Biochemist: A tryptophan on a strand is the landmark of this site, on a DUF4279 domain-containing protein from Butyricimonas.

The target is: MTGLKAVDFKIEKTMYYYSLRIYTVNLIQVRQVNELLGVRSNYPKEDDWSLEVVQKEDDPPFLFIDYFLSLLEGKYEKLESIGISRENISIWVLYEYEGQCNMEYDPVSIKKMGENGIALCISCWEK

The starting 78-residue minibinder is: PSEPNVKEVKFGDARVVIRKLDDETVNIVIDRRDDDGNPVRDEYTVRAGSVGRTLRENPGLSRHLVEVVRFHVNRLMA

Predicted starting complex, target first:
């Protein structure tokens, strides 16, 4: 009993959750998006296509806007042909913060969001 | 005291209670106010994998609320 190792499962660190979300109407569209983008949704069946990337606070910087937009580059016409318009595509930042939430976005990356015509959506909440 | 199968979420003036029912299924209760200020209660019993699409069909729910609920469902079901 005494001297048992400390169990550190489920230690909840502060994390950023970045995702590319593509609203779909069925699993056929999910598979079509997988093929078109060359990246598989990492989210459960029957939901929209979603690619989530988690950044822990001591990870290297992740240029999520550049990464997600690079997946979409040259694909908008093909996405439209399977029923996915730009209004169905968004990039998300979810962040549960302690004390203070500060975010800063590079102007070049924000310009690219506008040129691509898709939304950058941010939800932050305090613990 | 917190219940390991239950998550309560506040989103503005909305209150959301998420209950894990089994390995694949959740119950979600959303207490909010509509545009006229009248109380509205929505209740869903759905597969965890369909929460995003299901809630998105309700035009009374903002996409930010839907995404936050989806996030908490995923963590509860993990």
């Amino acid at each position: 009993m005494t001297g048992l190792k400390a169990v550190d499962f489920k230690i909840e660190k502060t994390m950023y959750y970045y995702s590319l979300r593509i609203y779909t109407v069925n699993l056929i569209q999910v598979r079509q998006v997988n093929e078109l983008l060359g990246v598989r949704s990492n989210y459960p069946k029957e939901d929209d296509w979603s690619l989530e990337v988690v950044q822990k606070e001591d990870d290297p910087p992740f240029l999520f806007i550049d990464y997600f937009l690079s997946l979409l580059e040259g694909k908008y016409e093909k996405l439209e042909s399977i029923g996915i318009s730009r209004e169905n595509i968004s990039i998300w930042v979810l962040y549960e913060y302690e004390g203070q939430c500060n975010m800063e976005y590079d102007p070049v990356s924000i310009k690219k969001m506008g040129e691509n015509g898709i939304a950058l959506c941010i939800s932050c909440w305090e613990k | 005291p917190s219940e390991p199968n239950v998550k309560e979420v506040k989103f503005g003036d909305a209150r959301v209670v998420i209950r894990k029912l089994d390995d694949e299924t959740v119950n979600i209760v959303i207490d909010r106010r509509d545009d006229d200020g009248n109380p509205v209660r929505d209740e869903y019993t759905v597969r965890a994998g369909s929460v995003g699409r299901t809630l998105r069909e309700n035009p009374g729910l903002s996409r930010h609320l839907v995404e936050v609920v989806r996030f908490h469902v995923n963590r509860l079901m993990a």

How do they meet?

Structural biologist: The binder's second helix lies across that tryptophan, Trp92, and the target's Tyr17, Arg21, Leu94 and Trp125. Its first helix and the preceding loop face an acidic target loop, Glu46 to Asp48. Every structure and binding effect here is computed, not measured.

Biochemist: Call the best design so far the template. I'm considering ordering G49N with R53M. Is that candidate predicted to bind better or worse?

Structural biologist: Loop residue Gly49 makes a backbone hydrogen bond with target Asp47, while Arg53, in the first helix, bonds to target Thr24 and the acidic loop. Worse; predicted binding drops. Asn49 merely rests against target Glu46, and Met53 against Asp47, so the lost polar contacts probably matter.

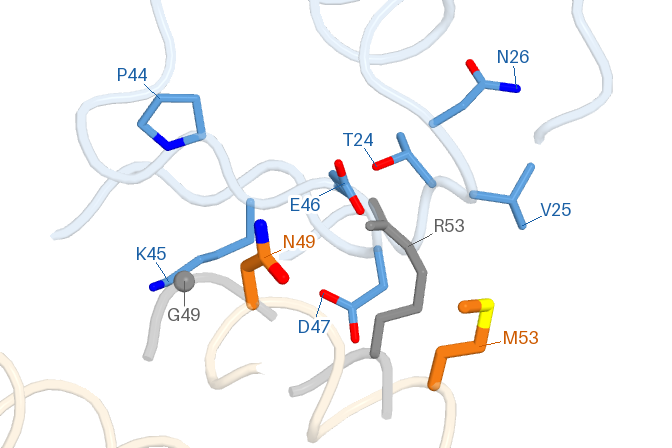
G49N and R53M near target Thr24, Glu46 and Asp47, with old side chains gray, new ones orange and target residues blue. In every panel, a dashed line is a polar contact in that particular model; the text counts only contacts that most of the models share.

Biochemist: Tell me whether P59K with N74R leaves predicted binding better or worse.

Structural biologist: Pro59, in a loop, has no steady contact; Asn74, in the second helix, touches target Tyr43. Better, as modelled, so both substitutions enter the template. Arg74 keeps that contact, forms salt bridges with target Glu46 and Glu52, and hydrogen-bonds to target Ser50. Lys59 finds no partner, making the arginine's reach the likelier explanation, though neither is tested alone.

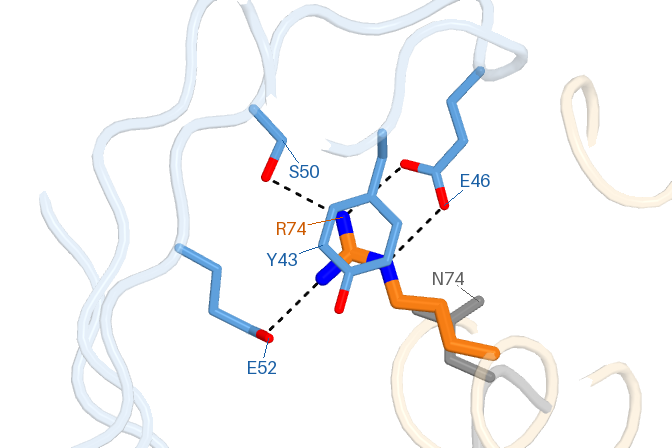
N74R with target Tyr43, Glu46, Ser50 and Glu52.

Biochemist: True or false: G49D with R56H would cost some modelled binding.

Structural biologist: Gly49 has its backbone bond, and Arg56, in the first helix, lies against target Tyr23 and pairs with Asp48. True, the prediction is a loss. Asp49 keeps the bond and His56 still touches Tyr23, but the salt bridge disappears. Making the binder more negative beside an acidic loop plausibly hurts.

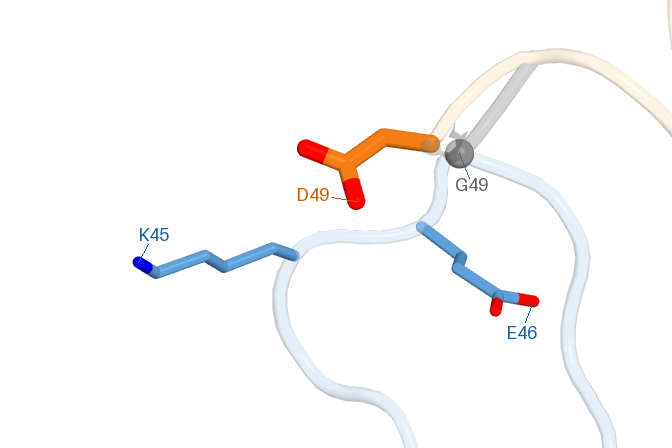
G49D beside target Lys45 and Glu46.

Biochemist: Would I regret ordering R56V with F71I?

Structural biologist: Arg56 pairs with target Asp48, and Phe71, in the second helix, nestles among target Tyr17, Leu94 and Trp125. Probably; predicted binding gets far worse. No reliable bound arrangement emerges, so I can only suspect that the charge and the broad aromatic surface are missed.

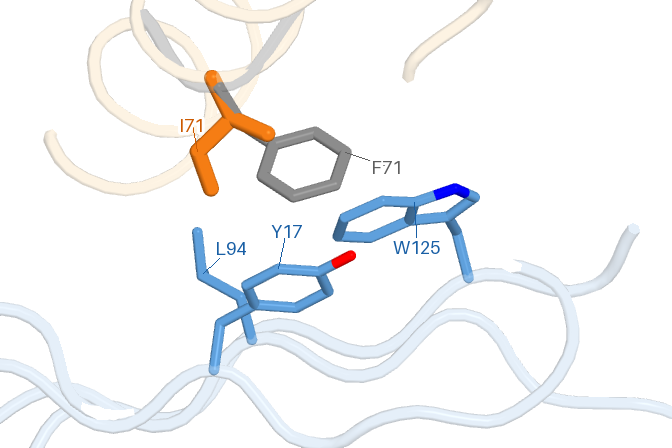
F71I laid onto the template's pose, with target Tyr17, Leu94 and Trp125.

Biochemist: Suppose I order F11W, H64R and R70M together. Better or worse?

Structural biologist: Phe11, on the first strand, grazes target Ser123. In the second helix, His64 touches target Trp92, and Arg70 sits against target Arg21 while pairing with Glu46. Worse; computed binding falls. The binder shifts, with Trp11 and Arg64 against Trp92 and Met70 against target Asp48, and it loses bonds to the acidic loop. Extra bulk around Trp92 may displace it.

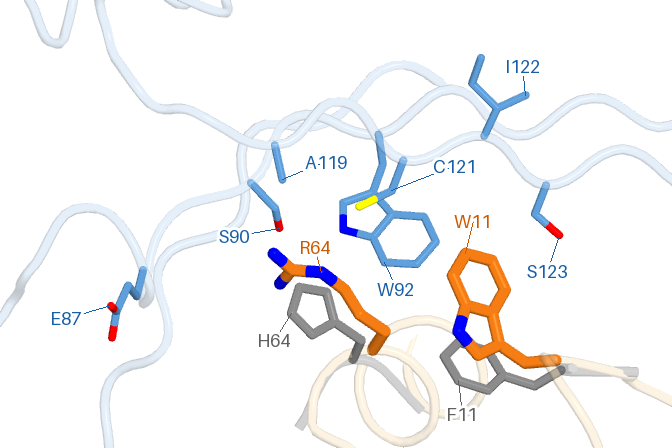
H64R and F11W near target Trp92, Cys121 and Ser123, with the old binder laid onto the new pose.

Biochemist: Tell me which way R63V with H72N goes.

Structural biologist: Both are in the second helix, where Arg63 leans on target Trp92 and His72 brushes Trp125. Far worse, by prediction. Val63 still meets Trp92 and Asn72 remains peripheral, so the contacts don't explain the drop.

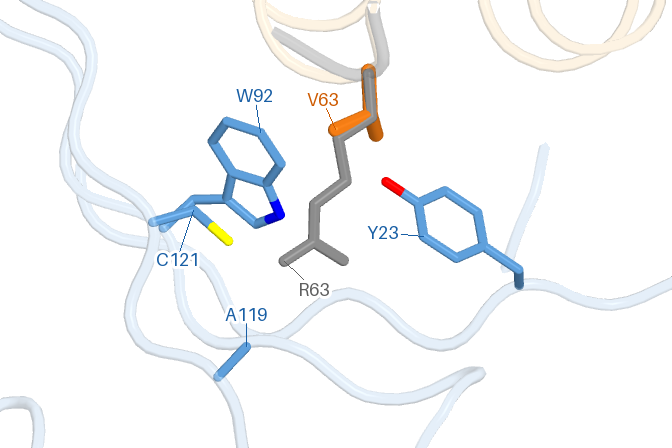
R63V with target Tyr23, Trp92, Ala119 and Cys121.

Biochemist: True or false: S50N with R75N is expected to weaken binding.

Structural biologist: The binder's loop residue Ser50 hydrogen-bonds to target Asp47, and Arg75, late in the second helix, just reaches target Glu96. True, and the predicted loss is large. Neither asparagine holds a contact, and binder Arg47 loses its salt bridge to Asp47. A looser hold on the acidic loop may contribute.

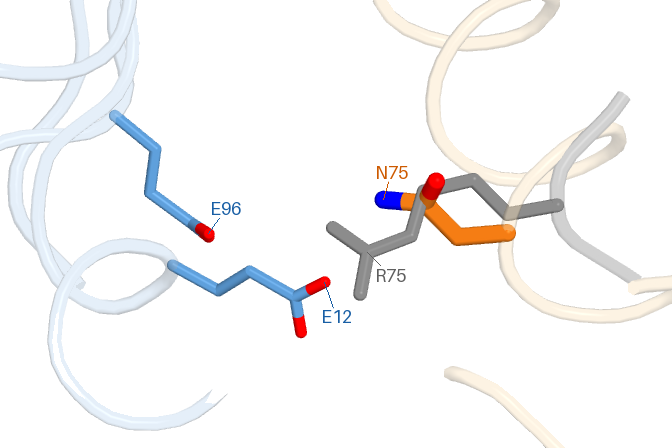
R75N near target Glu12 and Glu96.

Biochemist: Is the V46A, V68I and R70Q candidate one I'd regret?

Structural biologist: Val46, on the binder's fourth strand, has no steady contact. Val68, in the second helix, touches target Trp125, and Arg70 pairs with target Glu46 but crowds Arg21. No, predicted binding improves, and this becomes the template. Ala46 stays uninvolved, Ile68 adds target Ser123, and Gln70 hydrogen-bonds to target Arg21 and Asp48. Fuller packing and relief of charge repulsion could both help.

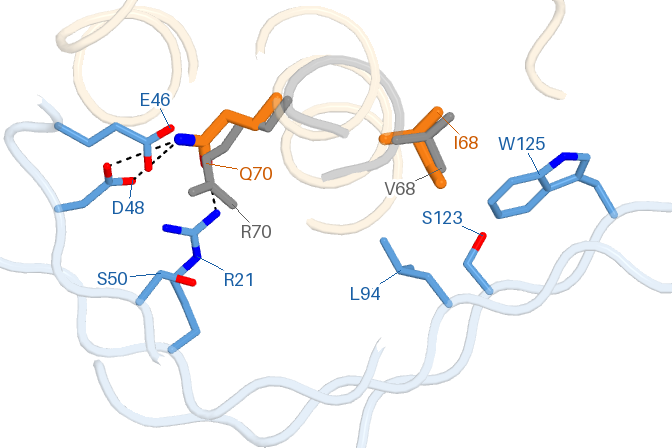
R70Q and V68I with target Arg21, Asp48, Ser123 and Trp125.

Biochemist: I'm weighing F71L with R75V. Is it expected to bind better or worse than that template?

Structural biologist: Phe71 covers target Tyr17, Leu94 and Trp125; here Arg75 touches Tyr17 and pairs with target Glu52. Worse; modelled binding drops sharply. Leu71 leaves Trp125 for target Arg21 and Trp92, Val75 cannot form the salt bridge, and the binder shifts, losing bonds to target Asp47. The smaller side chains may seat the helix differently.

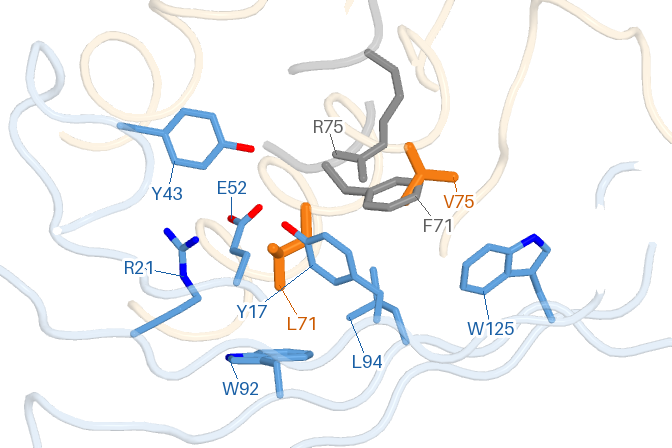
F71L and R75V with target Tyr17, Glu52, Trp92, Leu94 and Trp125.

Biochemist: Does D31H with G49Y leave computed binding better or worse?

Structural biologist: Asp31, on the third strand, has no lasting target contact; Gly49 offers only its backbone bond to target Asp47. Better in the predictions, so both are carried forward. Tyr49 keeps that bond and lays its ring against target Lys45 and Glu46, although binder Arg47 loses its bonds to that loop. The added surface plausibly helps, but I can't exclude an indirect effect of His31, which has no steady partner.

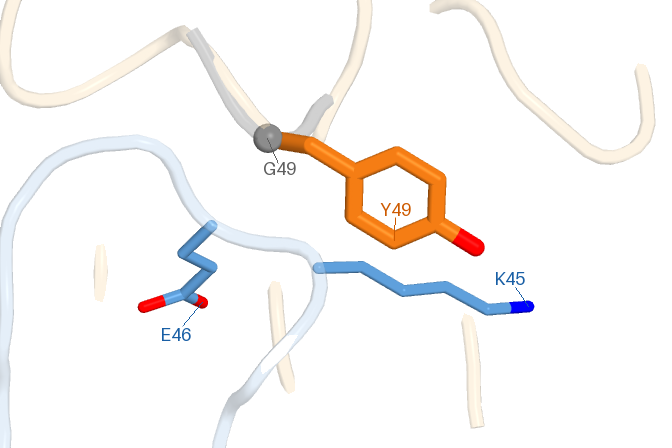
G49Y beside target Lys45 and Glu46.

Biochemist: True or false: G52R with R56L would sacrifice predicted binding.

Structural biologist: Gly52, in the first helix, hardly reaches target Asp48, whereas Arg56 engages both it and Tyr23. True; much of the computed binding goes. Arg52 takes over those partners and Leu56 disengages, while binder Arg53, Glu67 and Ile68 lose some packing. Apparently an arginine one turn earlier is no equivalent.

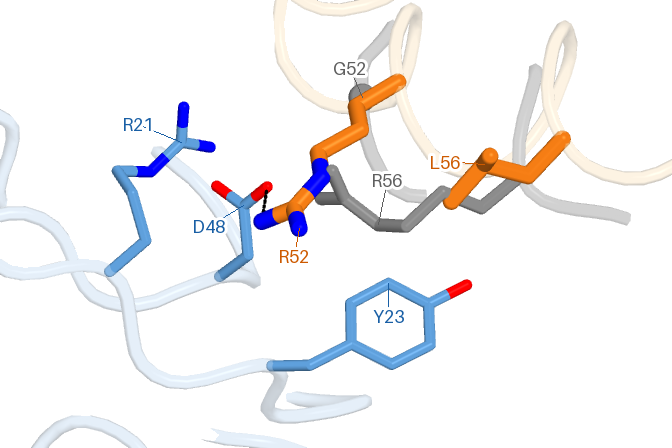
G52R and R56L with target Arg21, Tyr23 and Asp48.

Biochemist: Would I be sorry to order S50A with F71Y?

Structural biologist: Binder Ser50 bonds to target Asp47, and Phe71 occupies the hydrophobic patch around target Leu94. Probably; expected binding is far worse. The candidate has no dependable placement. Removing a bonding hydroxyl and introducing another into nonpolar surroundings could each be costly.

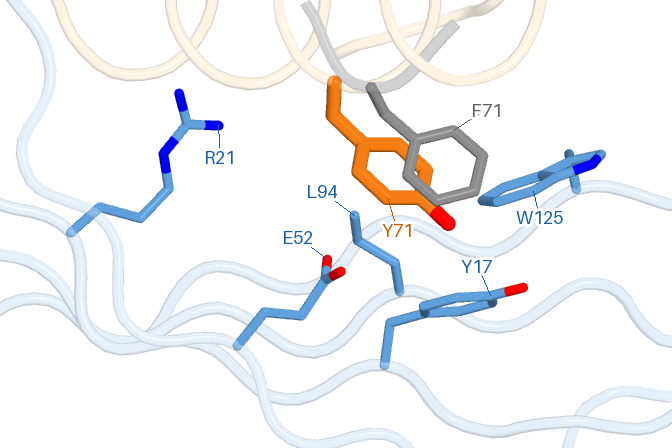
F71Y among target Tyr17, Arg21, Glu52, Leu94 and Trp125.

Biochemist: If I order S50Q, G52N and H64L, is expected binding better or worse?

Structural biologist: Binder Ser50 and Gly52 face target Asp47 and Asp48, respectively, and His64 rests on target Trp92. Worse; predicted binding falls steeply. The complex is too uncertain to read new contacts from, though larger side chains might fit poorly against the acidic loop.

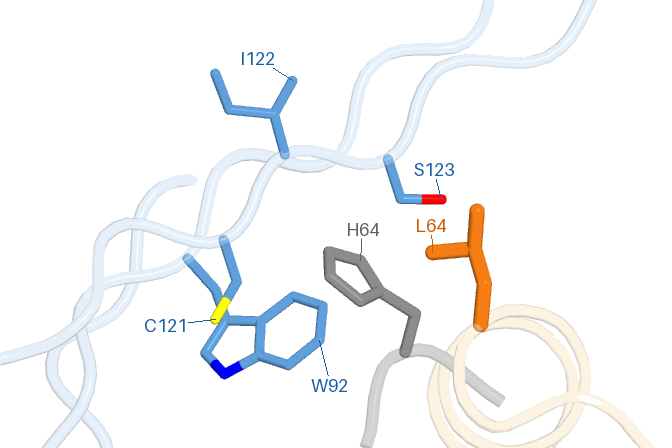
H64L near target Trp92, Cys121, Ile122 and Ser123.

Biochemist: Tell me how H64T with I68L compares.

Structural biologist: His64 meets target Trp92, and Ile68 spans target Leu94, Ser123 and Trp125. Much worse, as computed. Thr64 still touches Trp92, but Leu68 retains only Trp125. Side-chain shape seems to matter at 68, although losing the histidine ring may also count.

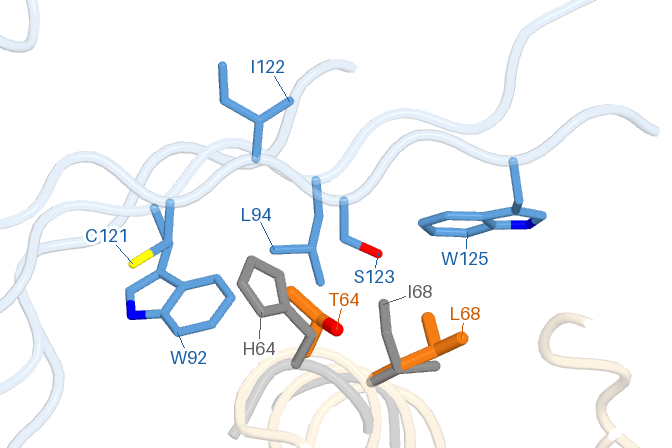
I68L and H64T with target Trp92, Leu94, Ser123 and Trp125.

Biochemist: True or false: S50K with Q70E would cost computed binding.

Structural biologist: Binder Ser50 hydrogen-bonds to target Asp47, and Gln70 to target Arg21, Glu46 and Asp48. True, a heavy loss is predicted, with no trustworthy docking. Glutamate might suit Arg21, but it lacks glutamine's hydrogen-bond donor and would probably repel the neighboring acids.

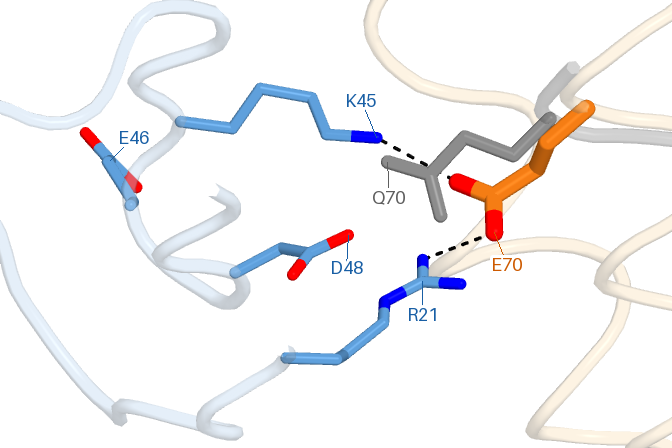
Q70E with target Arg21, Lys45, Glu46 and Asp48.

Biochemist: Is E67D with F71H an order I'd regret?

Structural biologist: Glu67, in the second helix, pairs with target Arg21 and lies across Trp92 and Leu94; Phe71 fills its hydrophobic patch. Probably; modelled binding gets worse. Asp67 keeps the salt bridge but trades Leu94 for target Tyr23, and His71 keeps the phenylalanine's neighbors. Binder Tyr49 and Ser50 lose their bonds to target Asp47. A shorter acid and a more polar ring may fit less snugly.

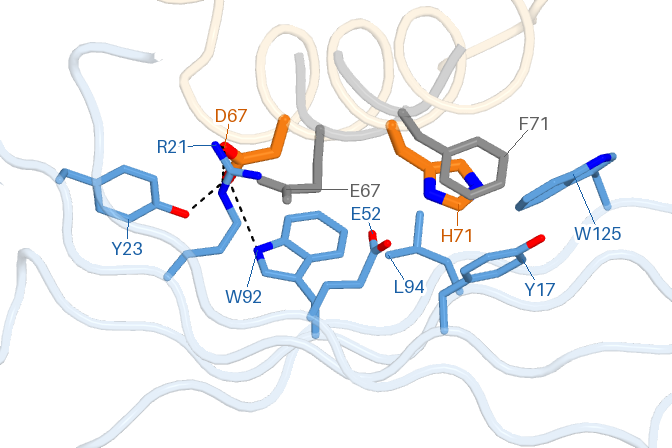
E67D and F71H with target Tyr17, Arg21, Tyr23, Trp92 and Leu94.

Biochemist: I'm deciding on R63H, Q70Y and H72A. Better or worse?

Structural biologist: Arg63 contacts target Trp92, Gln70 links target Arg21 to the acidic loop, and His72 skims target Trp125. Worse; predicted binding drops a long way. No convincing complex forms in the model. Tyrosine may be too bulky for the glutamine's polar niche, but the other substitutions could share the blame.

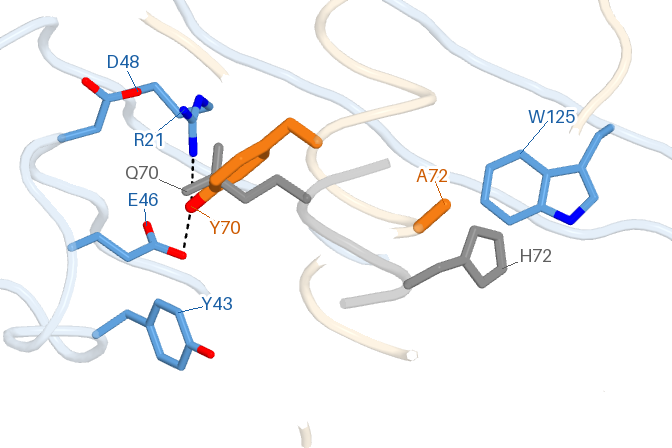
Q70Y and H72A with target Arg21, Glu46, Asp48 and Trp125.

Biochemist: Tell me where R56P, I68L and R75Y leave modelled binding.

Structural biologist: Arg56 holds target Tyr23 and Asp48, Ile68 spans target Leu94, Ser123 and Trp125, and Arg75 now only grazes target Tyr17. Far worse, the predictions say. Tyr75 packs against Tyr17 and Leu94 and bonds to target Glu52, but Pro56 keeps only Tyr23, Leu68 moves to target Trp92, and the shifted binder loses bonds to target Asp47. Besides removing a charge, proline may distort the first helix.

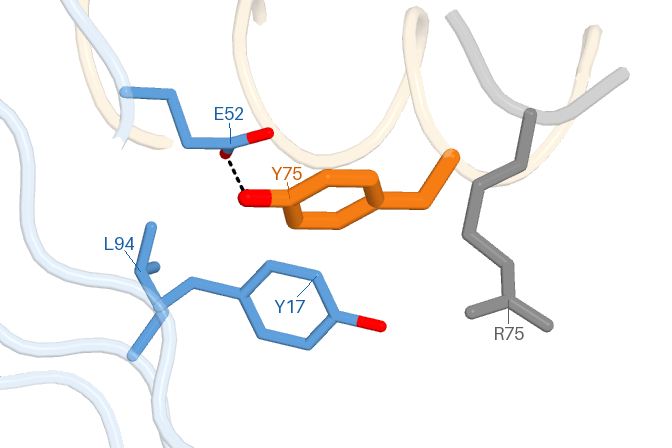
R75Y with target Tyr17, Glu52 and Leu94.

Biochemist: True or false: R56D, Q70F and F71I would give up predicted binding.

Structural biologist: Arg56 and Gln70 both bond to target Asp48, and Phe71 sits in the hydrophobic patch. True; the expected loss is large, and the binding geometry is unresolved. Plausibly Asp56 repels the acidic loop, Phe70 cannot replace the hydrogen bonds, and Ile71 covers less surface.

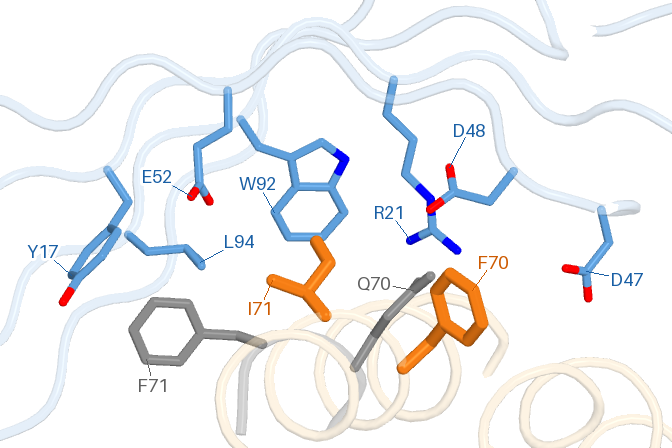
Q70F and F71I with target Tyr17, Arg21, Asp48, Trp92 and Leu94.

Biochemist: Which design comes out best?

Structural biologist: The template carrying D31H, V46A, G49Y, P59K, V68I, R70Q and N74R. It is predicted to bind far better than the start, with a confidently modelled interface.

Its sequence is: PSEPNVKEVKFGDARVVIRKLDDETVNIVIHRRDDDGNPVRDEYTARAYSVGRTLRENKGLSRHLVEIVQFHVRRLMA

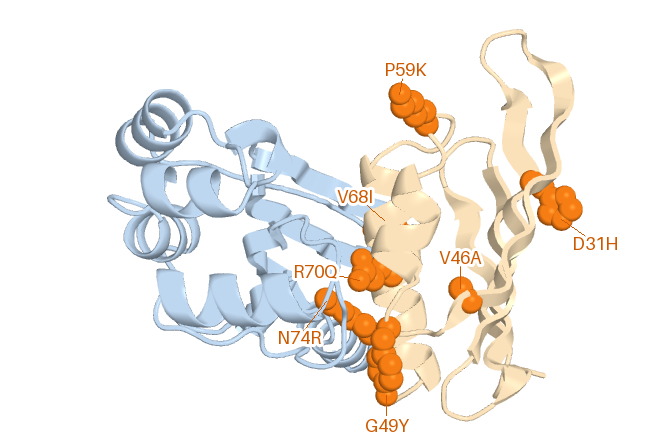
The whole final complex, with the target pale blue, the binder pale orange and side chains that differ from the start as orange spheres.

Biochemist: So what does this target want from a binder?

Structural biologist: The predictions favor a helix fitted closely to the target's strands. That means Phe71 against target Tyr17, Leu94 and Trp125, a branched Ile68 beside it, and Arg63, His64 and Glu67 around target Trp92. Near target Arg21, they favor a long acid at binder position 67 and a neutral amide at 70, with Arg74 reaching target Glu46 and Glu52.

At the target's acidic loop, they favor a binder offering an aromatic ring at 49, a small hydroxyl at 50, and arginines at 53 and 56. They argue against adding acids near that loop, replacing Phe71 or Arg56, and swapping Ile68 for leucine. Even the lightly engaged His72 and Arg75 deserve caution, since every candidate changing either is predicted to be far worse. All the substitutions come in combinations, so each preference for a single position remains an inference.